# Design review: a helical minibinder against a flavodoxin-like protein

## The starting interface

The starting design is a 63-residue minibinder that lays two helices against a flavodoxin-like domain-containing protein from Actinomycetota.

Starting design: MKTPEELRREDYREENANYARYSAKIEREMRRERRSGTLTPAAARKYLELLAFFFEAMAENQR

Target, possibly one domain of the full protein: MRVLIVVESLFGNTHVIAQVVADRLREDGVEVELVDAASATPHLDDADLVLAGAPTHNLGLPTGTSRASAVHRGAHPVSSGLREWIGTLGASSTPVVTFATKVQGRFSGSASKAAVTMLRRRGLSARQGTDFVVAGTTGPLTDGETDRARRWAGTLQG

Structure prediction before any mutation:
């Protein structure tokens, strides 16, 4: 079994989740490739499962505007991410499961839900996985979230 | 069969519809809290920041 993880992370929190998931899948004998969404190709057919993750920015996926704001708060400069990568995809039979980091609260939304909508529009078999909580926009992940990510990874073979 | 550009425009339209819907929801909530005397300065600041971001994001999607 081969899993491709495509992740966008501006302050490192979503990358931590992706790495924990990758580590757990590798312990279970799964072949895992973890790539940054800014560098990912649209080629999905070599994978049996794709995991797509991003931080939640203002109801949905990061945008050029929200990334510029993150750079002002100390994120590394980046012009492209998961939203743009999904835009390059064509139809594929490979299933995609989405995940996200988000701040708890009213009006917070979910990048993983927004990603499912975009993926399905392109003919992909997508479902929303699990979201993980950060204490604020820059983090940190709240206590227990890496343990929860590890447990979630154990459910993905399925 | 839709082109990649048509699909991208559909994504942006749905995002903008969502931003507009949430903007209206925030405006109603802020008005309710002001009338009931429960609108704190911190909450008002957060609401206004979200509204400003949604309008900017909608404009970006139209470019």
């Amino acid at each position: 079994m081969r899993v491709l993880i495509v992740v966008e992370s501006l302050f490192g929190n979503t990358h931590v989740i992706a790495q924990v998931v990758a580590d757990r899948l590798r312990e279970d004998g799964v072949e895992v490739e973890l790539v940054d969404a800014a560098s990912a190709t649209p080629h999905l057919d070599d994978a049996d499962l794709v995991l797509a993750g991003a931080p939640t920015h203002n109801l949905g996926l990061p945008t050029g505007t929200s990334r510029a704001s993150a750079v002002h708060r100390g994120a590394h400069p980046v012009s492209s991410g998961l939203r743009e990568w999904i835009g390059t995809l064509g139809a594929s039979s490979t299933p995609v499961v989405t995940f996200a980091t988000k701040v708890q609260g009213r009006f917070s939304g979910s990048a993983s839900k927004a990603a499912v909508t975009m993926l399905r529009r392109r003919g992909l078999s997508a479902r929303q996985g699990t979201d993980f909580v950060v204490a604020g926009t820059t983090g940190p992940l709240t206590d227990g979230e890496t343990d929860r990510a590890r447990r979630w990874a154990g459910t993905l073979q399925g | 069969m839709k082109t990649p550009e048509e699909l991208r425009r559909e994504d942006y339209r749905e995002e903008n519809a969502n931003y507009a819907r949430y903007s209206a929801k925030i405006e109603r909530e802020m008005r309710r809290e002001r009338r009931s005397g429960t609108l704190t300065p911190a909450a008002a600041r957060k609401y206004l920041e979200l509204l400003a971001f949604f309008f900017e994001a909608m404009a970006e999607n139209q470019r």

Early in helix 1, the binder's E10, D11, E14 and E15 form salt bridges among target R83, R121 and R122. Further along, its Y19, Y22, K25 and I26 cover the hydrophobic target loop residues L59 and F107, and its E29 pairs with target R106. Helix 2 also meets those hydrophobic residues and reaches target T65.

All structures here are models, and computation, not measurement, decides whether an edit strengthens binding, weakens it or leaves it alone. Each variant is built on and compared with the best design so far, called the template. Residues belong to the binder unless marked as the target's.

## The arginine patch and target F107

L7I/D11E/L50K alters both helices. L7 and D11 meet target R121 and R122, D11 also touches target M118, and L50 grazes target N58 and F107. Predicted affinity decreases sharply, and the model cannot place the binder reliably. A lysine beside a hydrophobic patch may be costly, but the two conservative edits could also contribute.

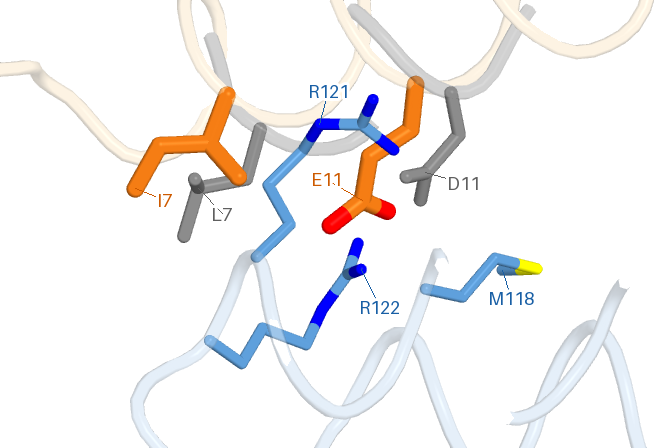
D11E and L7I near target M118, R121 and R122, with old side chains in gray, new ones in orange and target residues in blue. In every panel, a dashed line is a polar contact in that particular model; the discussion ignores those that don't recur across predictions.

Y47A removes a helix 2 ring that rests against target F107. By the model, this variant is far less likely to bind. No dependable arrangement emerges, which suggests that a methyl group cannot replace the tyrosine's broad contact with the phenylalanine.

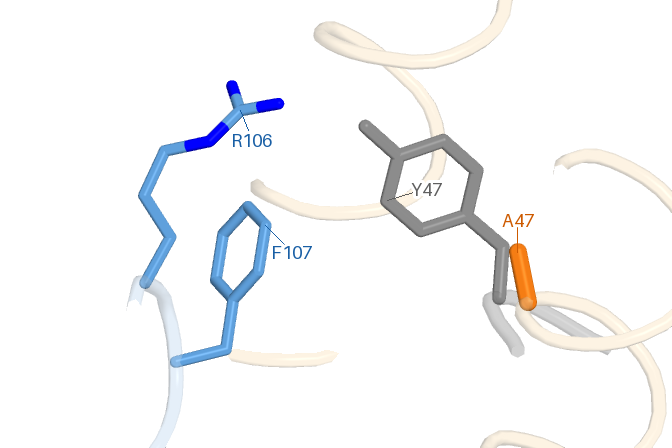
Y47A beside target R106 and F107.

D11M/E56Q/E60I replaces three acids. D11 pairs with target R121 and R122, E56 skims target T65, and E60 hydrogen-bonds to that threonine. The variant comes out far behind in the prediction, with its position unresolved. Lost polar pairings are a plausible cause, though no single edit can be blamed.

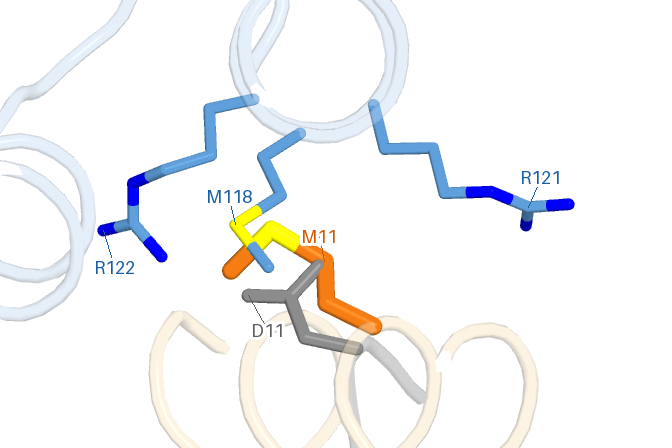
D11M with target M118, R121 and R122.

In E5A/S23G/K25A/I26V, all four side chains shrink. K25 and I26 lie against target F107, while E5 and S23 have no lasting target contact. Predicted affinity increases, and this becomes the template. V26 keeps its contact with target F107, A25 only brushes it, and L50 now settles against it. Smaller neighbours may let the ring sit better between the helices, although the four edits are not tested separately.

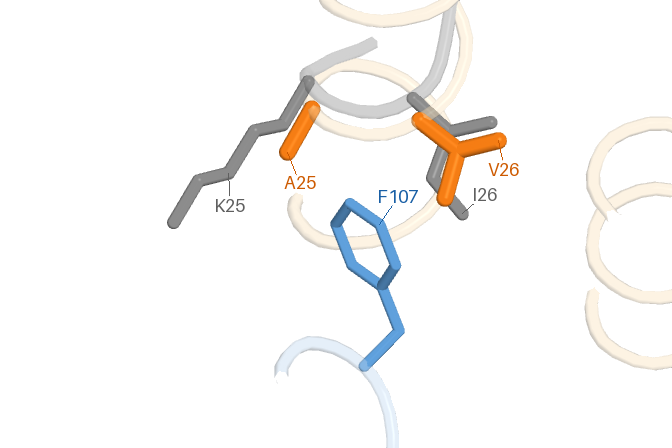
I26V and K25A around target F107.

## The acids and tyrosines of helix 1

E10K/Y12W/L50V reverses the charge of E10, which pairs with target R121. It also enlarges Y12, now without a steady partner, and shortens L50 at target F107. The result is a much poorer predicted binder with no settled binding mode. Repulsion from the arginine and looser packing around the phenylalanine are both possible reasons.

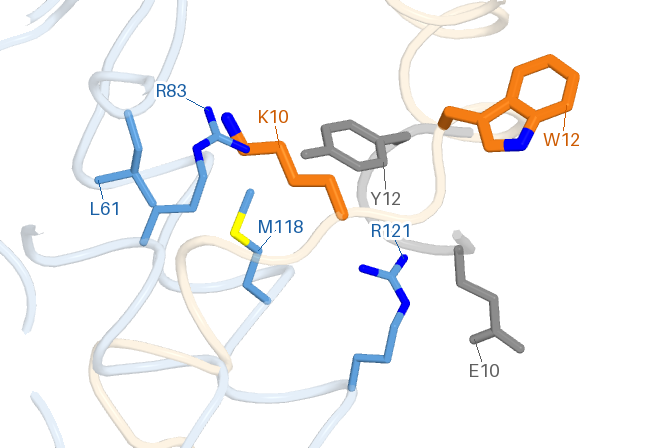
E10K and Y12W with target L61, R83, M118 and R121.

E10R/Y22W/E60N changes the same salt bridge, the tyrosine lying across target L59, F107 and G109, and the glutamate hydrogen-bonded to target T65. Together these edits are expected to reduce affinity greatly. The modelled complex is too uncertain to show why, but like charges, a bulkier ring or a shorter polar side chain could each interfere.

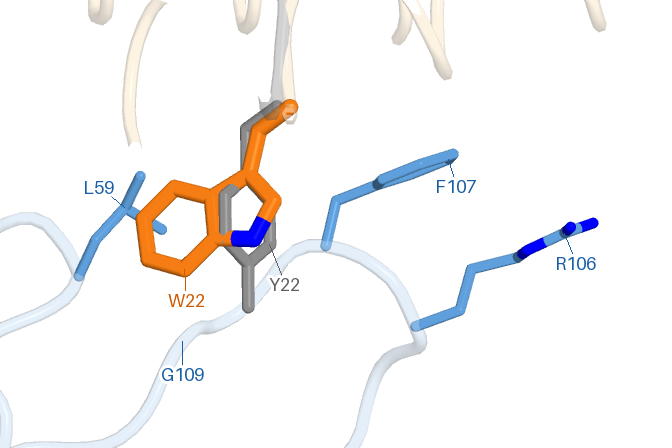
Y22W among target L59, R106, F107 and G109.

E15M/Y19I/Y22Q runs along one face of helix 1. E15 pairs with target R83, Y19 touches target L59 and hydrogen-bonds to the backbone of target N58, and Y22 spans the hydrophobic loops. Predicted affinity falls steeply, and no trustworthy placement remains. Losing two rings probably strips away useful packing, on top of the lost charge.

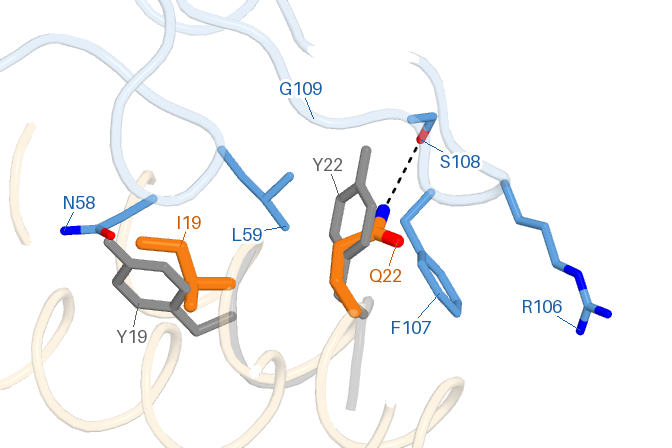
Y22Q and Y19I near target N58, L59, F107 and G109.

E14Y/E15Q/Y22W/E29Y again enlarges the ring over target L59 and F107. It also removes E14's faint contacts with target T117 and R121, and the salt bridges from E15 to target R83 and from E29 to target R106. The model rates binding much less likely and finds no clear fit. Both tryptophan 22 variants fare badly, but each carries other edits that could be responsible.

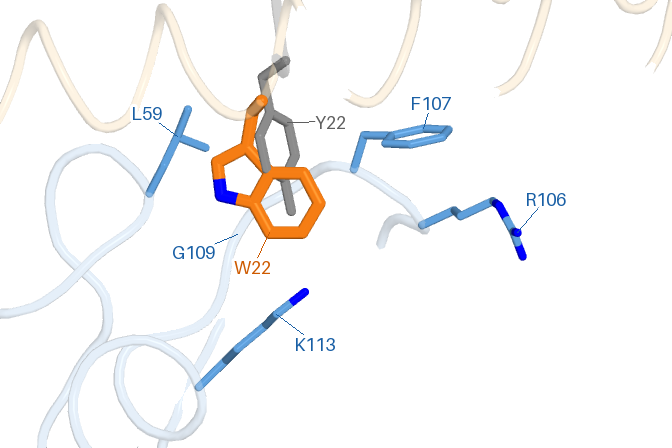
Y22W with target L59, R106, F107, G109 and K113.

## The surface of helix 2

E49R reverses a charge that makes no regular contact with the target. Predicted affinity is essentially unchanged, and the edit is not kept. R49 also finds no partner, which probably explains the tolerance.

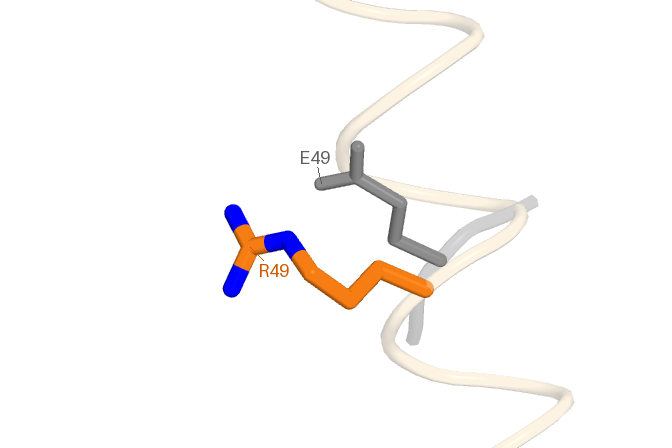
E49R, with no target residue near enough to draw.

K46E/E56R/A59K changes charges at three more positions without steady target contacts. This variant comes out ahead in the prediction and becomes the template. None of the new side chains engages the target, although Y47 regains packing against target F107. The effect may be indirect, as the edited residues' contacts do not explain it.

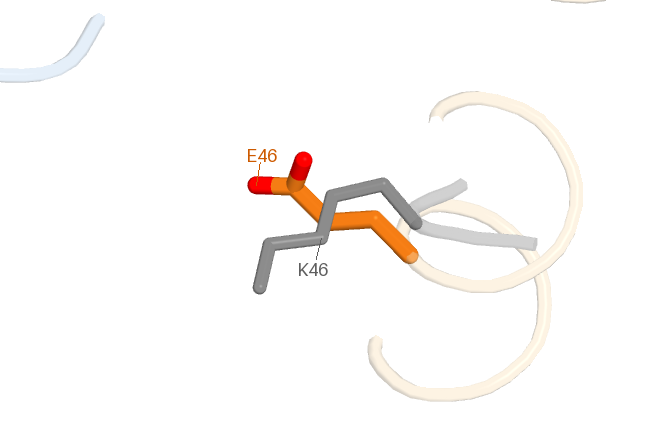
K46E, with no target residue within drawing range.

## Around target L59, R106 and F107

E10Q/A25G/L50M neutralizes the partner of target R121 and changes two neighbours of target F107, the lightly touching A25 and the closely packed L50. Predicted affinity decreases. Q10 still touches the arginine without a salt bridge, and G25 and M50 keep their predecessors' contacts. However, the binder shifts: Y19 and F54 leave target L59, and Y22 leaves target F107. These losses may outweigh gains such as a salt bridge from E14 to target R121.

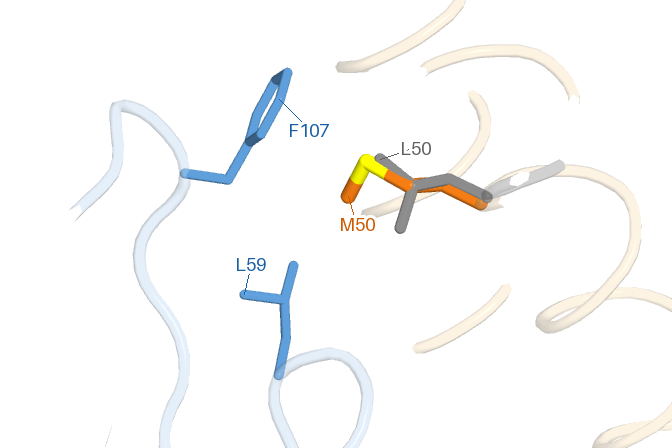
L50M beside target L59 and F107.

In R8K/E29K/F54R, the old R8 grazes target R122, E29 pairs with target R106 and touches target F107, and F54 covers target L59. The variant is a poorer predicted binder. K8 skims target T65, K29 brings positive charge close to target R106, and R54 loses contact. Repulsion and lost packing are likely costs, even though E46 and Y47 now engage that arginine.

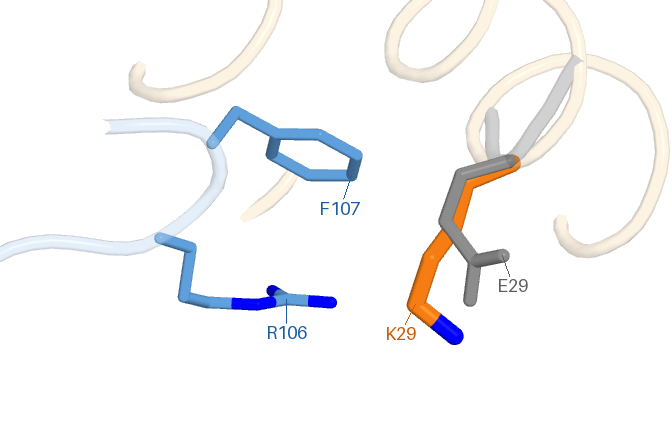
E29K next to target R106 and F107.

E29A trims the same glutamate, removing its salt bridge to target R106 and its bulk beside target F107. The edit is expected to enhance affinity and joins the template. A29 only brushes those residues, while E33 takes over the salt bridge, Y47 hydrogen-bonds to target R106, and E15 hydrogen-bonds to target T63. A small neutral residue may free the arginine for better partners without the repulsion that lysine brings.

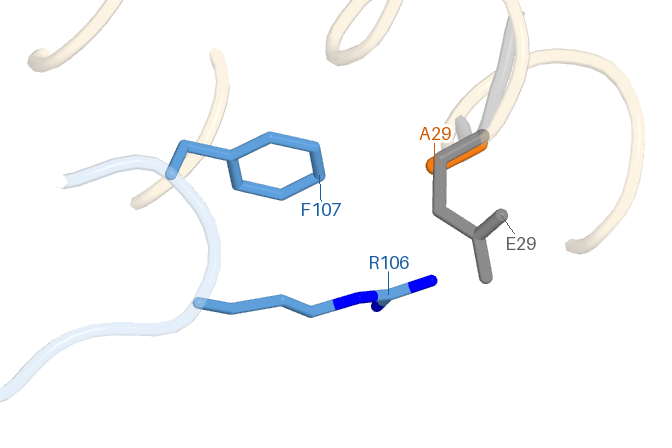
E29A next to target R106 and F107.

## The target loop from N58 to T65

R8S/N18T/R32D/E33D spans helix 1. R8 now grazes target T65, while N18 touches target L59 and hydrogen-bonds to the backbone of target N58. R32 sits near the like charge of target R106, with which E33 pairs. The variant falls behind in the prediction. T18 keeps only the packing, neither aspartate holds a target contact, and S8 skims target R122. The binder moves, taking D11 off target T63 and T65 and bringing L7 and E10 against target R121. The lost polar contacts probably matter more than any relief of repulsion.

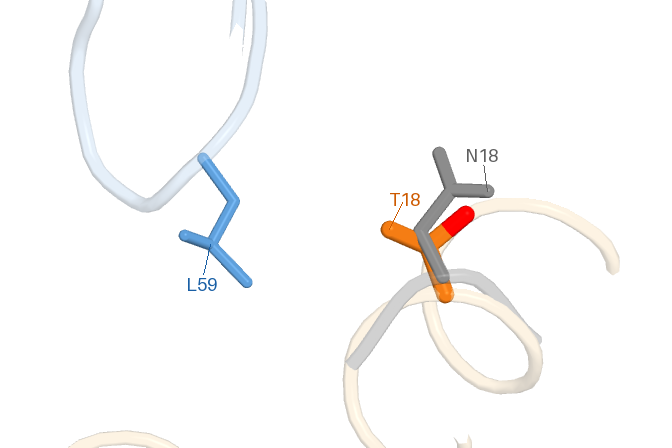
N18T beside target L59.

N18R changes only the asparagine that meets target N58 and L59. Predicted affinity decreases by a large margin. R18 loses the backbone hydrogen bond and scarcely reaches the leucine, and the binder again shifts D11 away from target T63 and T65. With the threonine variant, this suggests that asparagine's compact amide helps hold the helix in register.

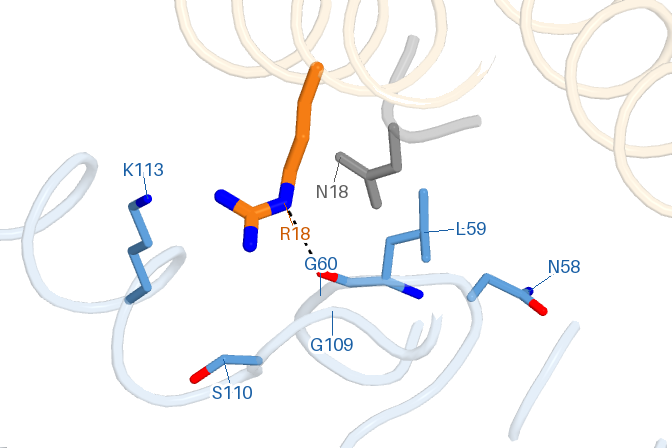
N18R among target N58, L59, G60, G109, S110 and K113.

Y22I puts a branched aliphatic side chain in place of the ring spanning target L59, F107 and G109. By the model, binding becomes less likely. I22 retains both hydrophobic partners but misses the glycine, so reach and flat shape appear to count alongside hydrophobicity.

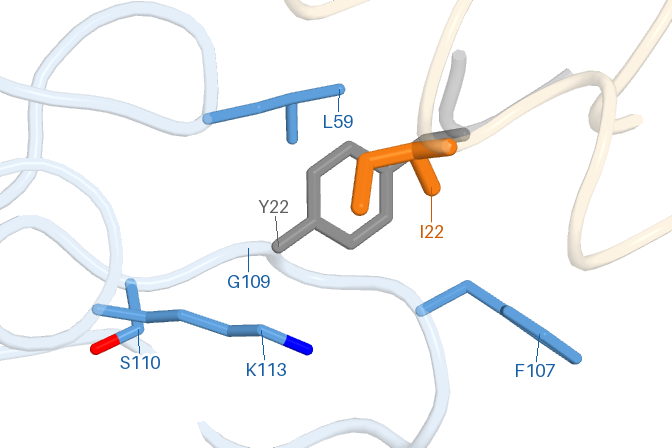
Y22I with target L59, F107 and G109.

E15A/R32Y/F54N removes E15's hydrogen bonds to target N58 and T63, the positive charge near target R106, and the ring on target L59. This is a far poorer predicted binder, and the model cannot settle where it sits. Losing polar and hydrophobic contacts to the same loop is a reasonable explanation, though the edits are not isolated.

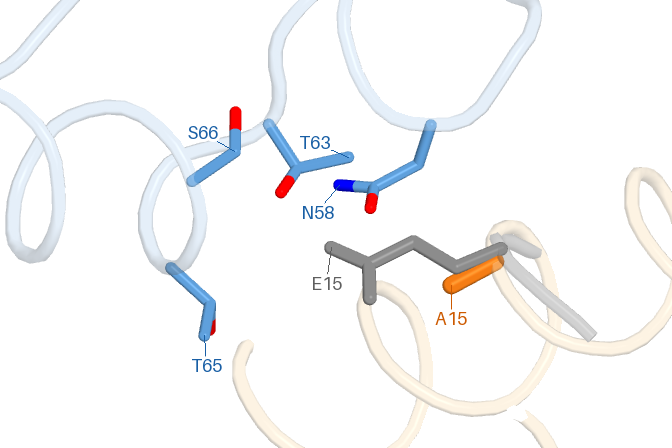
E15A near target N58, T63, T65 and S66.

## The whole interface

The best design carries E5A/S23G/K25A/I26V, K46E/E56R/A59K and E29A. It comes out far ahead of the start in the prediction, and its interface is modelled with confidence.

Final design: MKTPAELRREDYREENANYARYGAAVERAMRRERRSGTLTPAAAREYLELLAFFFRAMKENQR

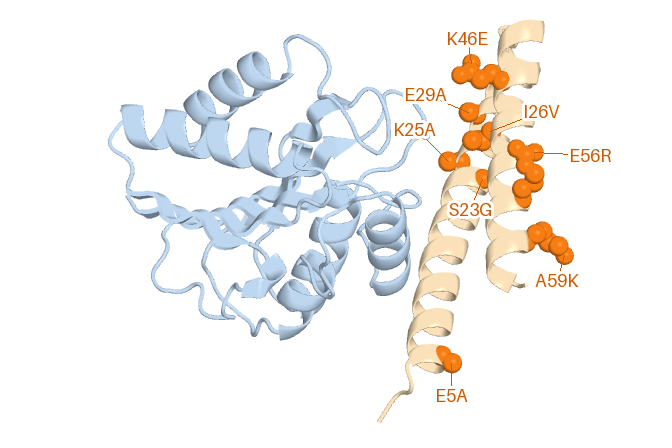
The final complex, with the target in pale blue, the binder in pale orange and side chains that differ from the start as orange spheres.

The predictions favor a hydrophobic cover for target L59 and F107, built from aromatic Y19, Y22, Y47 and F54 with smaller A25, V26 and L50. Single edits support the tyrosines at 22 and 47, while the evidence for the others comes from contacts and combined edits.

They also favor short polar or acidic side chains along the target loop from N58 to T65. Asparagine at 18 has the clearest support, with D11 and E15 adding hydrogen bonds and E14 pairing with target R83 nearby. The starting salt bridges to target R121 and R122 are absent from the final interface. At target R106, the preferred arrangement is a small neutral residue at 29, with E33 and Y47 as the arginine's partners.

The predictions disfavor arginine at 18 and removal of the rings at 22 and 47. Variants with positive charge at 10, 29, 50 or 54, or tryptophan at 22, also lose predicted affinity, though always alongside other edits. Charge changes are best tolerated at 46, 49, 56 and 59, where helix 2 makes no steady contact with the target.